Scientist: The target is a PqqD family protein from Nocardioides, possibly just one domain of it, and the binder is a nanobody.

Target sequence: MTALARRTSVLHVGDAARVVLLDLDDAAHPPRILTGPAAEIWAAVDGRRSLADVTQEVAEAFGAPVDEVADDVSAFVATLLREGLLQEVA

Starting nanobody: QVQLQESGGGLVQAGGSLRLSCAASGGTRLIKDMAWFRQAPGKAREFAAGIDWRDGSTDYEDSVKGRFTISRDNAKNTMYLQMNSLKPEDTAVYYCAAKMKFTFNDGFDESNFSYWGKGTQVTVSS

Structure prediction before any mutation:
């Protein structure tokens, strides 16, 4: 099982409603802003939750069935991984 | 998943008007923003107008401000673009696009829009 963690080089300011991310190792990108359900994804990542666990947490916070959000959560997590804002851990 | 279907394009003389429609279906409760992008011949696709799907606040590219009005009908899940005082330089393929709630909130950058219509041609003759 693969868990998701925030990359330690990424500063974050805010909460589950709104968070601003800045990757200290990537000066080429401007700060990224997450609001609403996207910020809930960031809040749910704790180094122990898998994608399935994060999806469940976000579905509950959003008040929607897991099946309704799963594809969009998976796609955005993939984007966060690709941009180096998250990392996978064992 | 969201499906988007544009309509209302066509040929119009300069100074004329057109109204574009974009019907959204599928997982529309997950939409954060809707927008119109346009691609003129030989140019990159560019933002024209956008609307926050929840509160209805709008934004416009400078060259269309005062001439274009974006609106929505939430009961029909449809976005509209009223285009007045059309100019030949407004000639483009117009794309409807949806930005989902699970993305960056970095404005109307094209890369944040996950679902796109096939486009509708608008041609403004002089």
């Amino acid at each position: 099982m693969t868990a998701l963690a925030r990359r330690t080089s990424v500063l974050h300011v805010g909460d589950a409603a709104r968070v601003v991310l800045l990757d200290l190792d990537d000066a080429a990108h401007p700060p990224r802003i997450l609001t609403g359900p996207a910020a809930e994804i960031w809040a749910a990542v704790d180094g122990r939750r898998s994608l399935a666990d994060v999806t469940q947490e976000v579905a509950e916070a959003f008040g929607a069935p897991v099946d309704e959000v799963a594809d969009d959560v998976s796609a955005f997590v993939a984007t966060l991984l690709r941009e180096g804002l998250l990392q996978e851990v064992a | 998943q969201v499906q988007l279907q544009e309509s209302g394009g066509g040929l119009v003389q300069a100074g004329g008007s057109l109204r574009l429609s974009c019907a959204a279906s599928g997982g529309t409760r997950l939409i954060k923003d809707m927008a119109w992008f346009r691609q003129a011949p030989g140019k990159a696709r560019e933002f024209a107008a956008g609307i926050d799907w929840r509160d209805g606040s709008t934004d416009y590219e400078d060259s269309v401000k005062g001439r274009f009005t974006i609106s929505r009908d939430n009961a029909k899940n449809t976005m509209y673009l009223q285009m007045n005082s059309l100019k030949p330089e407004d000639t483009a393929v117009y794309y409807c696009a949806a930005k989902m709630k699970f993305t960056f909130n970095d404005g109307f950058d094209e890369s944040n829009f996950s679902y796109w219509g096939k486009g509708t041609q608008v041609t403004v003759s002089s």

What does the site look like?

Colleague: A target strand, R32 to T35, lies beside a largely hydrophobic helical surface that includes P37, F62, V69, V73 and F76, with acidic E68, D72 and E83 nearby. The nanobody reaches it through CDR1 and CDR3. Numbering runs sequentially along each chain, without an antibody scheme. All structures and binding effects here are computed estimates that experiments would have to confirm.

Scientist: Is the T103P/F104I variant, in CDR3, predicted to bind more strongly or more weakly than the starting baseline?

Colleague: More weakly, and its placement is uncertain. Binder T103 only grazes target A38 and F76, whereas F104 nestles among target R32, L34, F76, T79, L80, E83 and L85. Isoleucine may fill that pocket poorly, or proline may distort the loop.

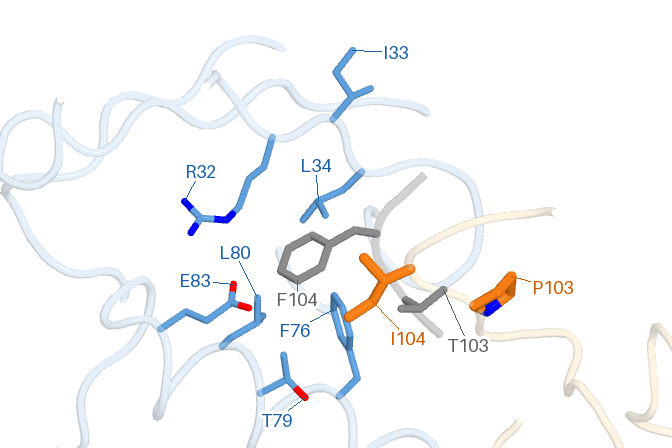
T103P/F104I near target L34, F76 and L80, with old side chains gray, new ones orange and target residues blue. Only one of the repeated predictions is pictured each time, with dashes for its possible hydrogen bonds; the description keeps to bonds found in a majority of the models.

Scientist: Does K101L, also in CDR3, loosen the modelled hold?

Colleague: No, the predicted hold becomes firmer, so it joins the baseline. Both side chains rest on target P37 and F62, but leucine probably suits these nonpolar partners better because it brings no charge. Binder N105 also gains a hydrogen bond to target T35.

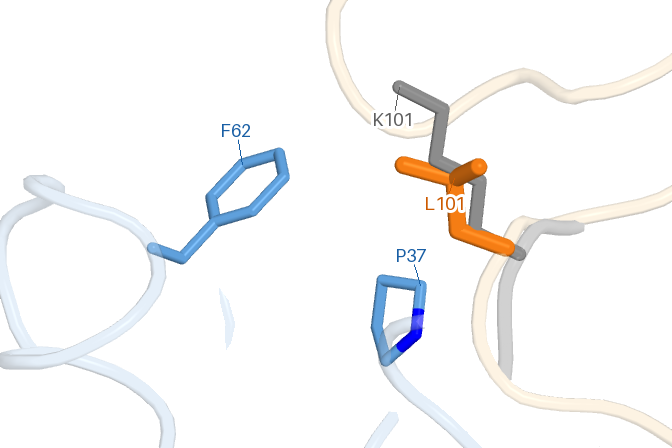
K101L beside target P37 and F62.

Scientist: Would L30K, in CDR1, give the target a stronger partner?

Colleague: Yes, a far stronger one by prediction, and it is carried forward. Leucine lies against target F62 and V69. Lysine instead forms a salt bridge with target D72 and a hydrogen bond to the backbone of E68. Matching this acidic patch apparently outweighs the lost hydrophobic packing, including binder F102's contact with target V58.

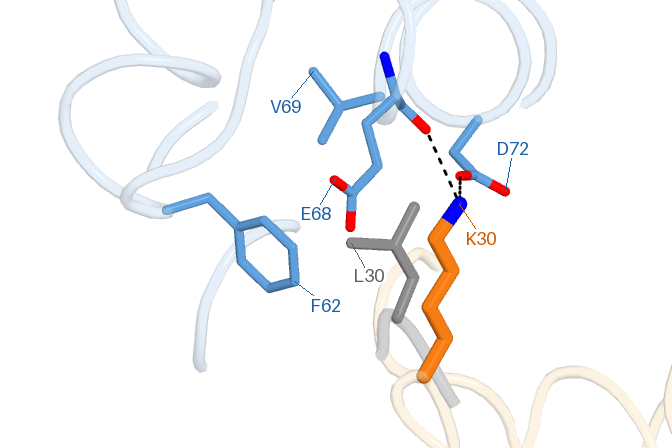
L30K with target F62, E68, V69 and D72.

Scientist: Does F104N/D106W make the binder stickier in the model?

Colleague: No, much less sticky, with no reliable docking predicted. Small, polar asparagine replaces the ring in the hydrophobic pocket, while tryptophan removes binder D106's salt bridge to target R32 and its side chain's ability to hydrogen-bond as before near target I33. Either mutation could be responsible.

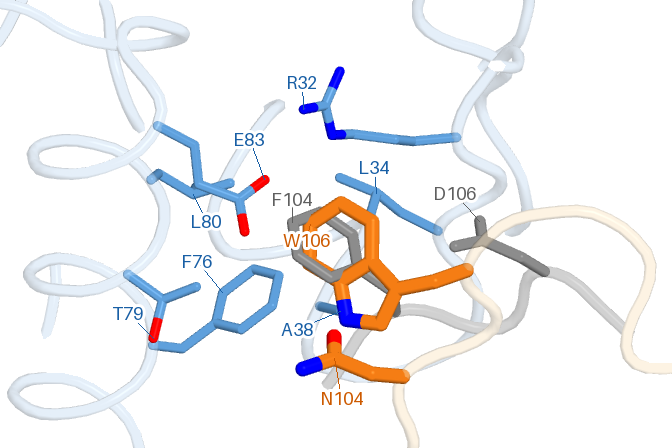
F104N/D106W near target R32, L34, F76 and L80.

Scientist: Is predicted binding impaired by R29H/L101W?

Colleague: Yes, severely. In CDR1, R29 makes a salt bridge with target E68, which the shorter, mostly neutral histidine hardly reaches. Binder W101 keeps target P37 but loses F62. Both losses plausibly contribute, though their shares are unknown.

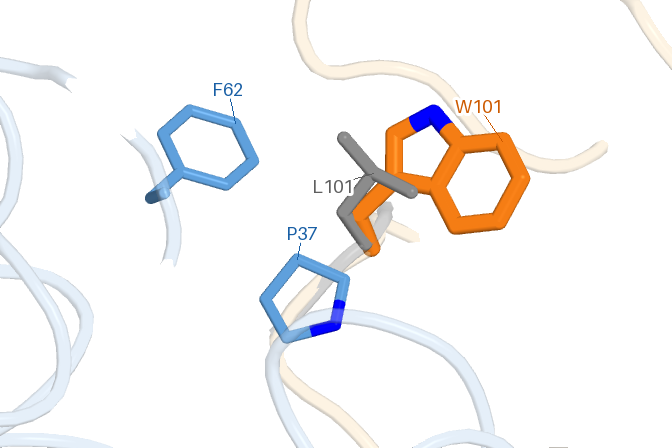
L101W beside target P37 and F62.

Scientist: Is K32D, in the binder's CDR1, stronger or weaker than the baseline?

Colleague: Weaker, as computed. Either side chain merely brushes target T35, so the contacts don't explain it. Reversing a charge near an acidic target surface might matter.

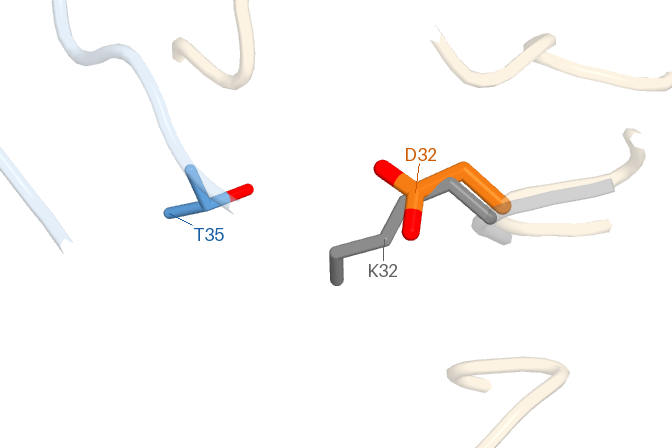
K32D near target T35.

Scientist: Does F102Y/D106G, in CDR3, reduce the expected grip?

Colleague: Yes, the predicted grip falls sharply, and the complex cannot be placed with confidence. Binder F102 sits against target P37, V69, D72 and V73, where a hydroxyl may be hard to accommodate. Glycine gives up the salt bridge to target R32 and could loosen the loop. The two effects can't be separated.

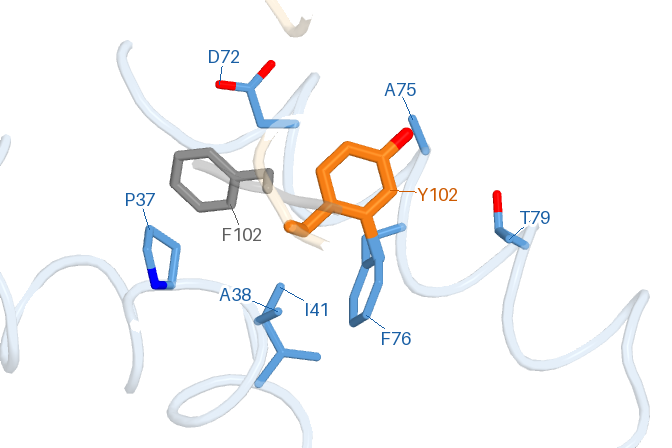
F102Y among target P37, I41, D72 and F76.

Scientist: Does T103I give the target a stronger partner?

Colleague: No, a far weaker one in the prediction, with no dependable binding arrangement. Threonine's faint contacts with target A38 and F76 don't account for that. Since the variant with proline here also suffers, threonine may help shape the loop.

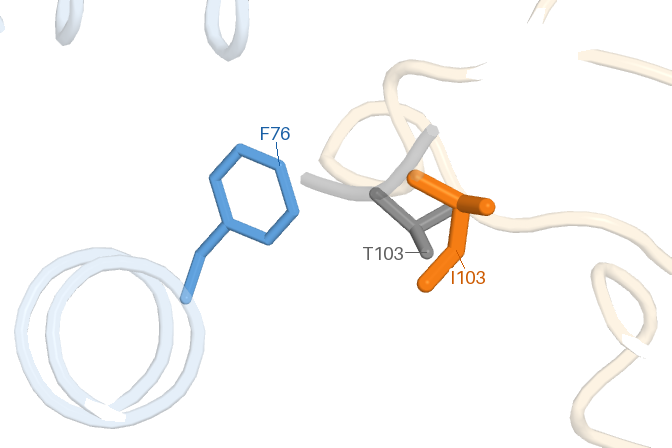
T103I overlaid on the baseline's pose, beside target F76.

Scientist: Would N105R, in CDR3, make it stickier?

Colleague: No, it is predicted to be much less sticky, and its position becomes unclear. Binder N105 pairs backbone to backbone with target I33, and both touches and hydrogen-bonds to T35. Long, charged arginine probably disturbs this close fit along the strand.

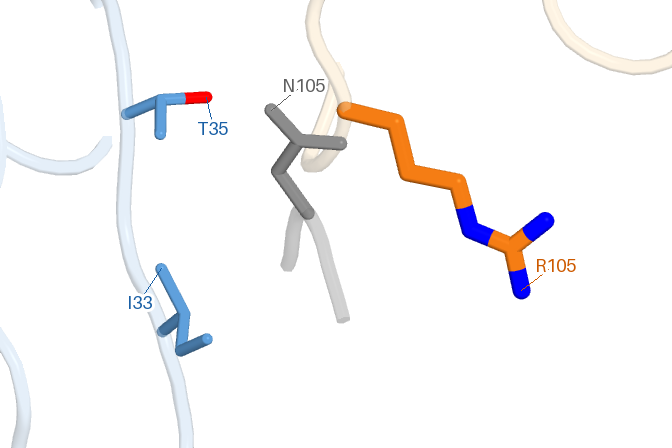
N105R next to target I33 and T35.

Scientist: Is binding expected to suffer with F102L?

Colleague: Yes, predicted binding is badly impaired. Leucine keeps target P37, D72 and V73 and reaches A38, I41 and F76, but leaves V69. Binder L101 loses target F62, while binder N112 gains a hydrogen bond to target R32. The new contacts evidently don't compensate, perhaps because the flat ring seats the loop better.

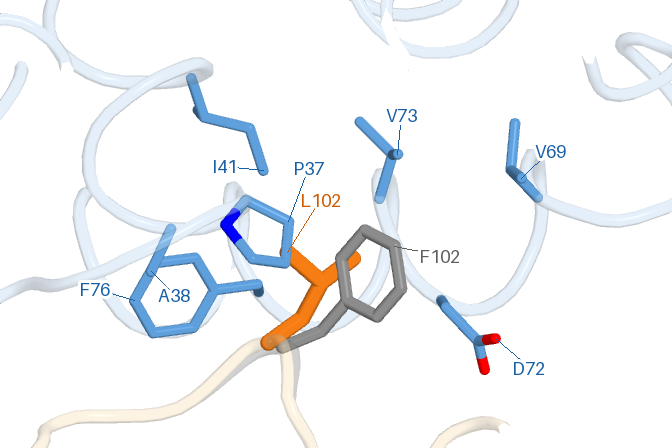
F102L among target P37, I41, V69, V73 and F76.

Scientist: And F102I, stronger or weaker?

Colleague: Far weaker by prediction, with no trustworthy pose to replace the ring's packing on target P37, V69, D72 and V73. Together with leucine, this suggests that hydrophobicity alone is insufficient and shape matters.

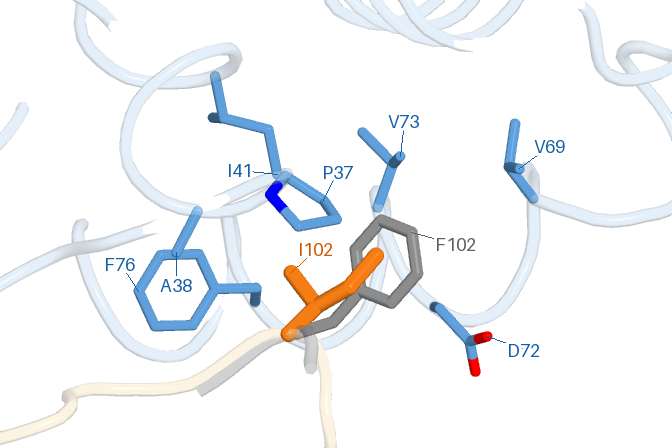
F102I among target P37, V69, D72 and V73.

Scientist: Does N112S, in CDR3, lessen the hold?

Colleague: Yes, the computed hold is reduced. Asparagine only skims target R32, and serine makes no consistent contact. So small a loss doesn't clearly explain the result.

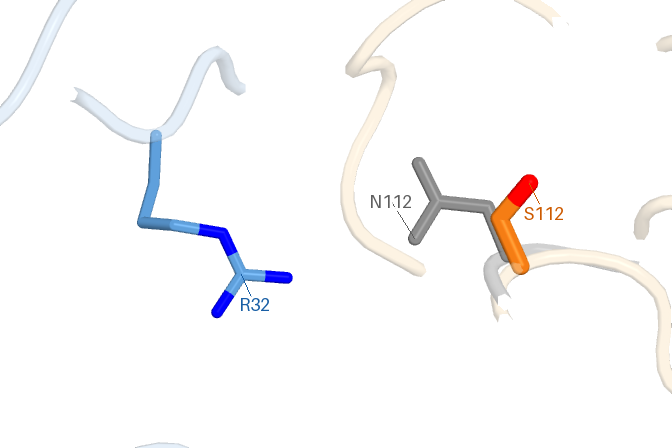
N112S near target R32.

Scientist: Does L101W/F104D make a stronger partner for the target?

Colleague: No, the model gives a much weaker one, without a convincing placement. Tryptophan replaces the leucine lying on target P37 and F62. Aspartate would put a negative charge against target L34, F76 and L80, close to acidic E83. Both look unfavorable, but neither is tested alone.

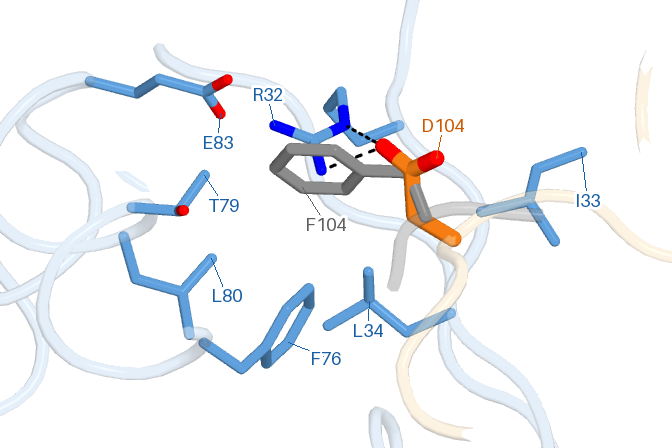
F104D near target L34, F76, L80 and E83.

Scientist: Is the binder stickier with K30Y?

Colleague: No, far less sticky, as modelled. Tyrosine hydrogen-bonds to target E68 and lies against E68 and V69, but the salt bridge to D72 disappears. Binder L101 and D106 also lose packing on target F62 and R32, respectively. As with the original leucine, the missing positive charge is the likely drawback.

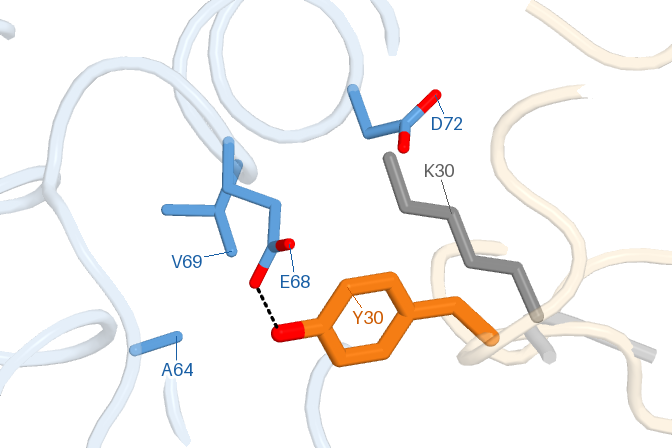
K30Y with target E68, V69 and D72.

Scientist: Does F104Y/D106Y impair predicted binding?

Colleague: Not at all; predicted binding is enhanced, and both mutations enter the baseline. Binder Y104 keeps the ring's pocket contacts except target L85 and adds a hydrogen bond to E83. Binder Y106 trades the salt bridge with target R32 and a hydrogen bond to the I33 backbone for packing against both residues. Binder K30 also settles against target E68. Neither mutation can take sole credit, but aspartate at binder position 106 appears dispensable here.

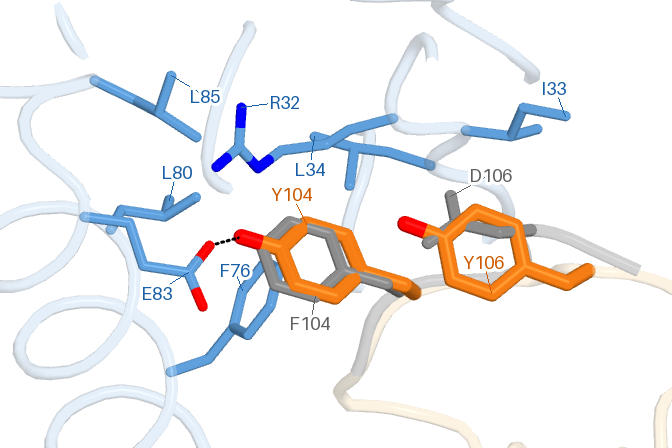
F104Y/D106Y with target R32, I33, F76 and E83.

Scientist: Is the reversion L101K stronger or weaker than this baseline?

Colleague: Weaker in the prediction. Lysine keeps target P37 but loses F62. Binder K30 also loses its packing and backbone hydrogen bond with target E68, and binder F102 leaves target V73. This suggests that leucine helps seat the surrounding interface too.

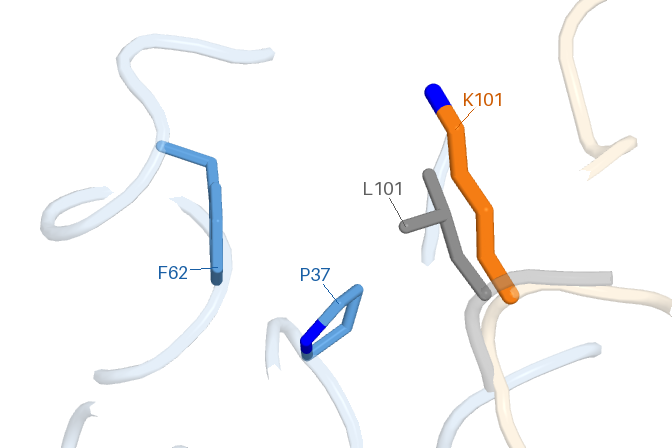
L101K beside target P37 and F62.

Scientist: Does Y104G weaken the hold?

Colleague: Yes, the predicted hold drops greatly, and no well-defined complex emerges. Glycine has no side chain to fill the pocket around target L34, F76 and L80 or to hydrogen-bond with E83. This single mutation supports a central role for the ring.

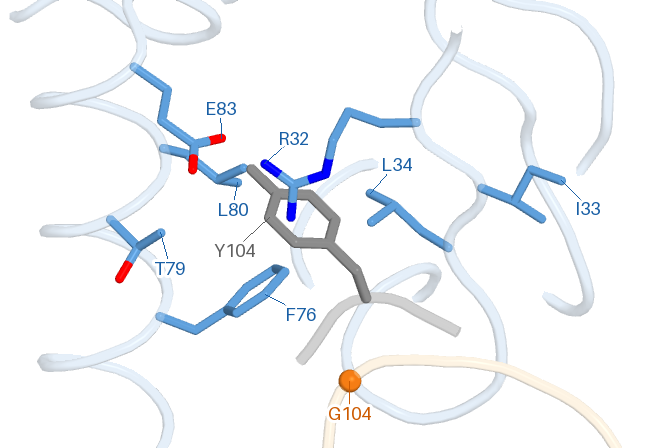
Y104G near target L34, F76, L80 and E83.

Scientist: Which design comes out best overall?

Colleague: The one carrying L30K/K101L/F104Y/D106Y. It is predicted to bind far better than the start, with a confidently modelled interface.

Final nanobody: QVQLQESGGGLVQAGGSLRLSCAASGGTRKIKDMAWFRQAPGKAREFAAGIDWRDGSTDYEDSVKGRFTISRDNAKNTMYLQMNSLKPEDTAVYYCAAKMLFTYNYGFDESNFSYWGKGTQVTVSS

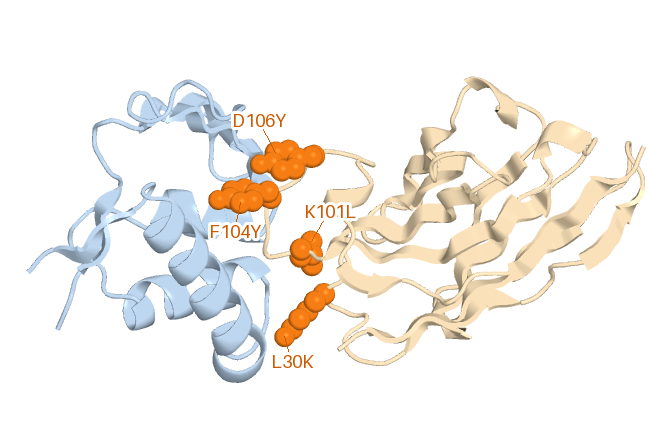
The final complex, with the target pale blue, the binder pale orange and side chains that differ from the start as orange spheres.

Scientist: So what does this target want from a binder?

Colleague: The predictions favor positive charge in CDR1, with binder K30 pairing with target D72 and binder R29 with target E68. In CDR3, they favor leucine at 101 against target P37 and F62, phenylalanine at 102 against P37, F62, V69 and V73, and an aromatic ring at 104 in the pocket formed by L34, F76 and L80. Binder N105 fits along the target strand. Tyrosines at binder 104 and 106 are favored as a pair, bonding to target E83 and lying against R32 and I33.

The predictions argue against uncharged replacements at binder 30, lysine at 101, aliphatic residues at 102, losing the ring at 104 and arginine at 105. They also favor keeping binder K32, T103 and N112, since changing even these lightly touching residues lowers predicted binding.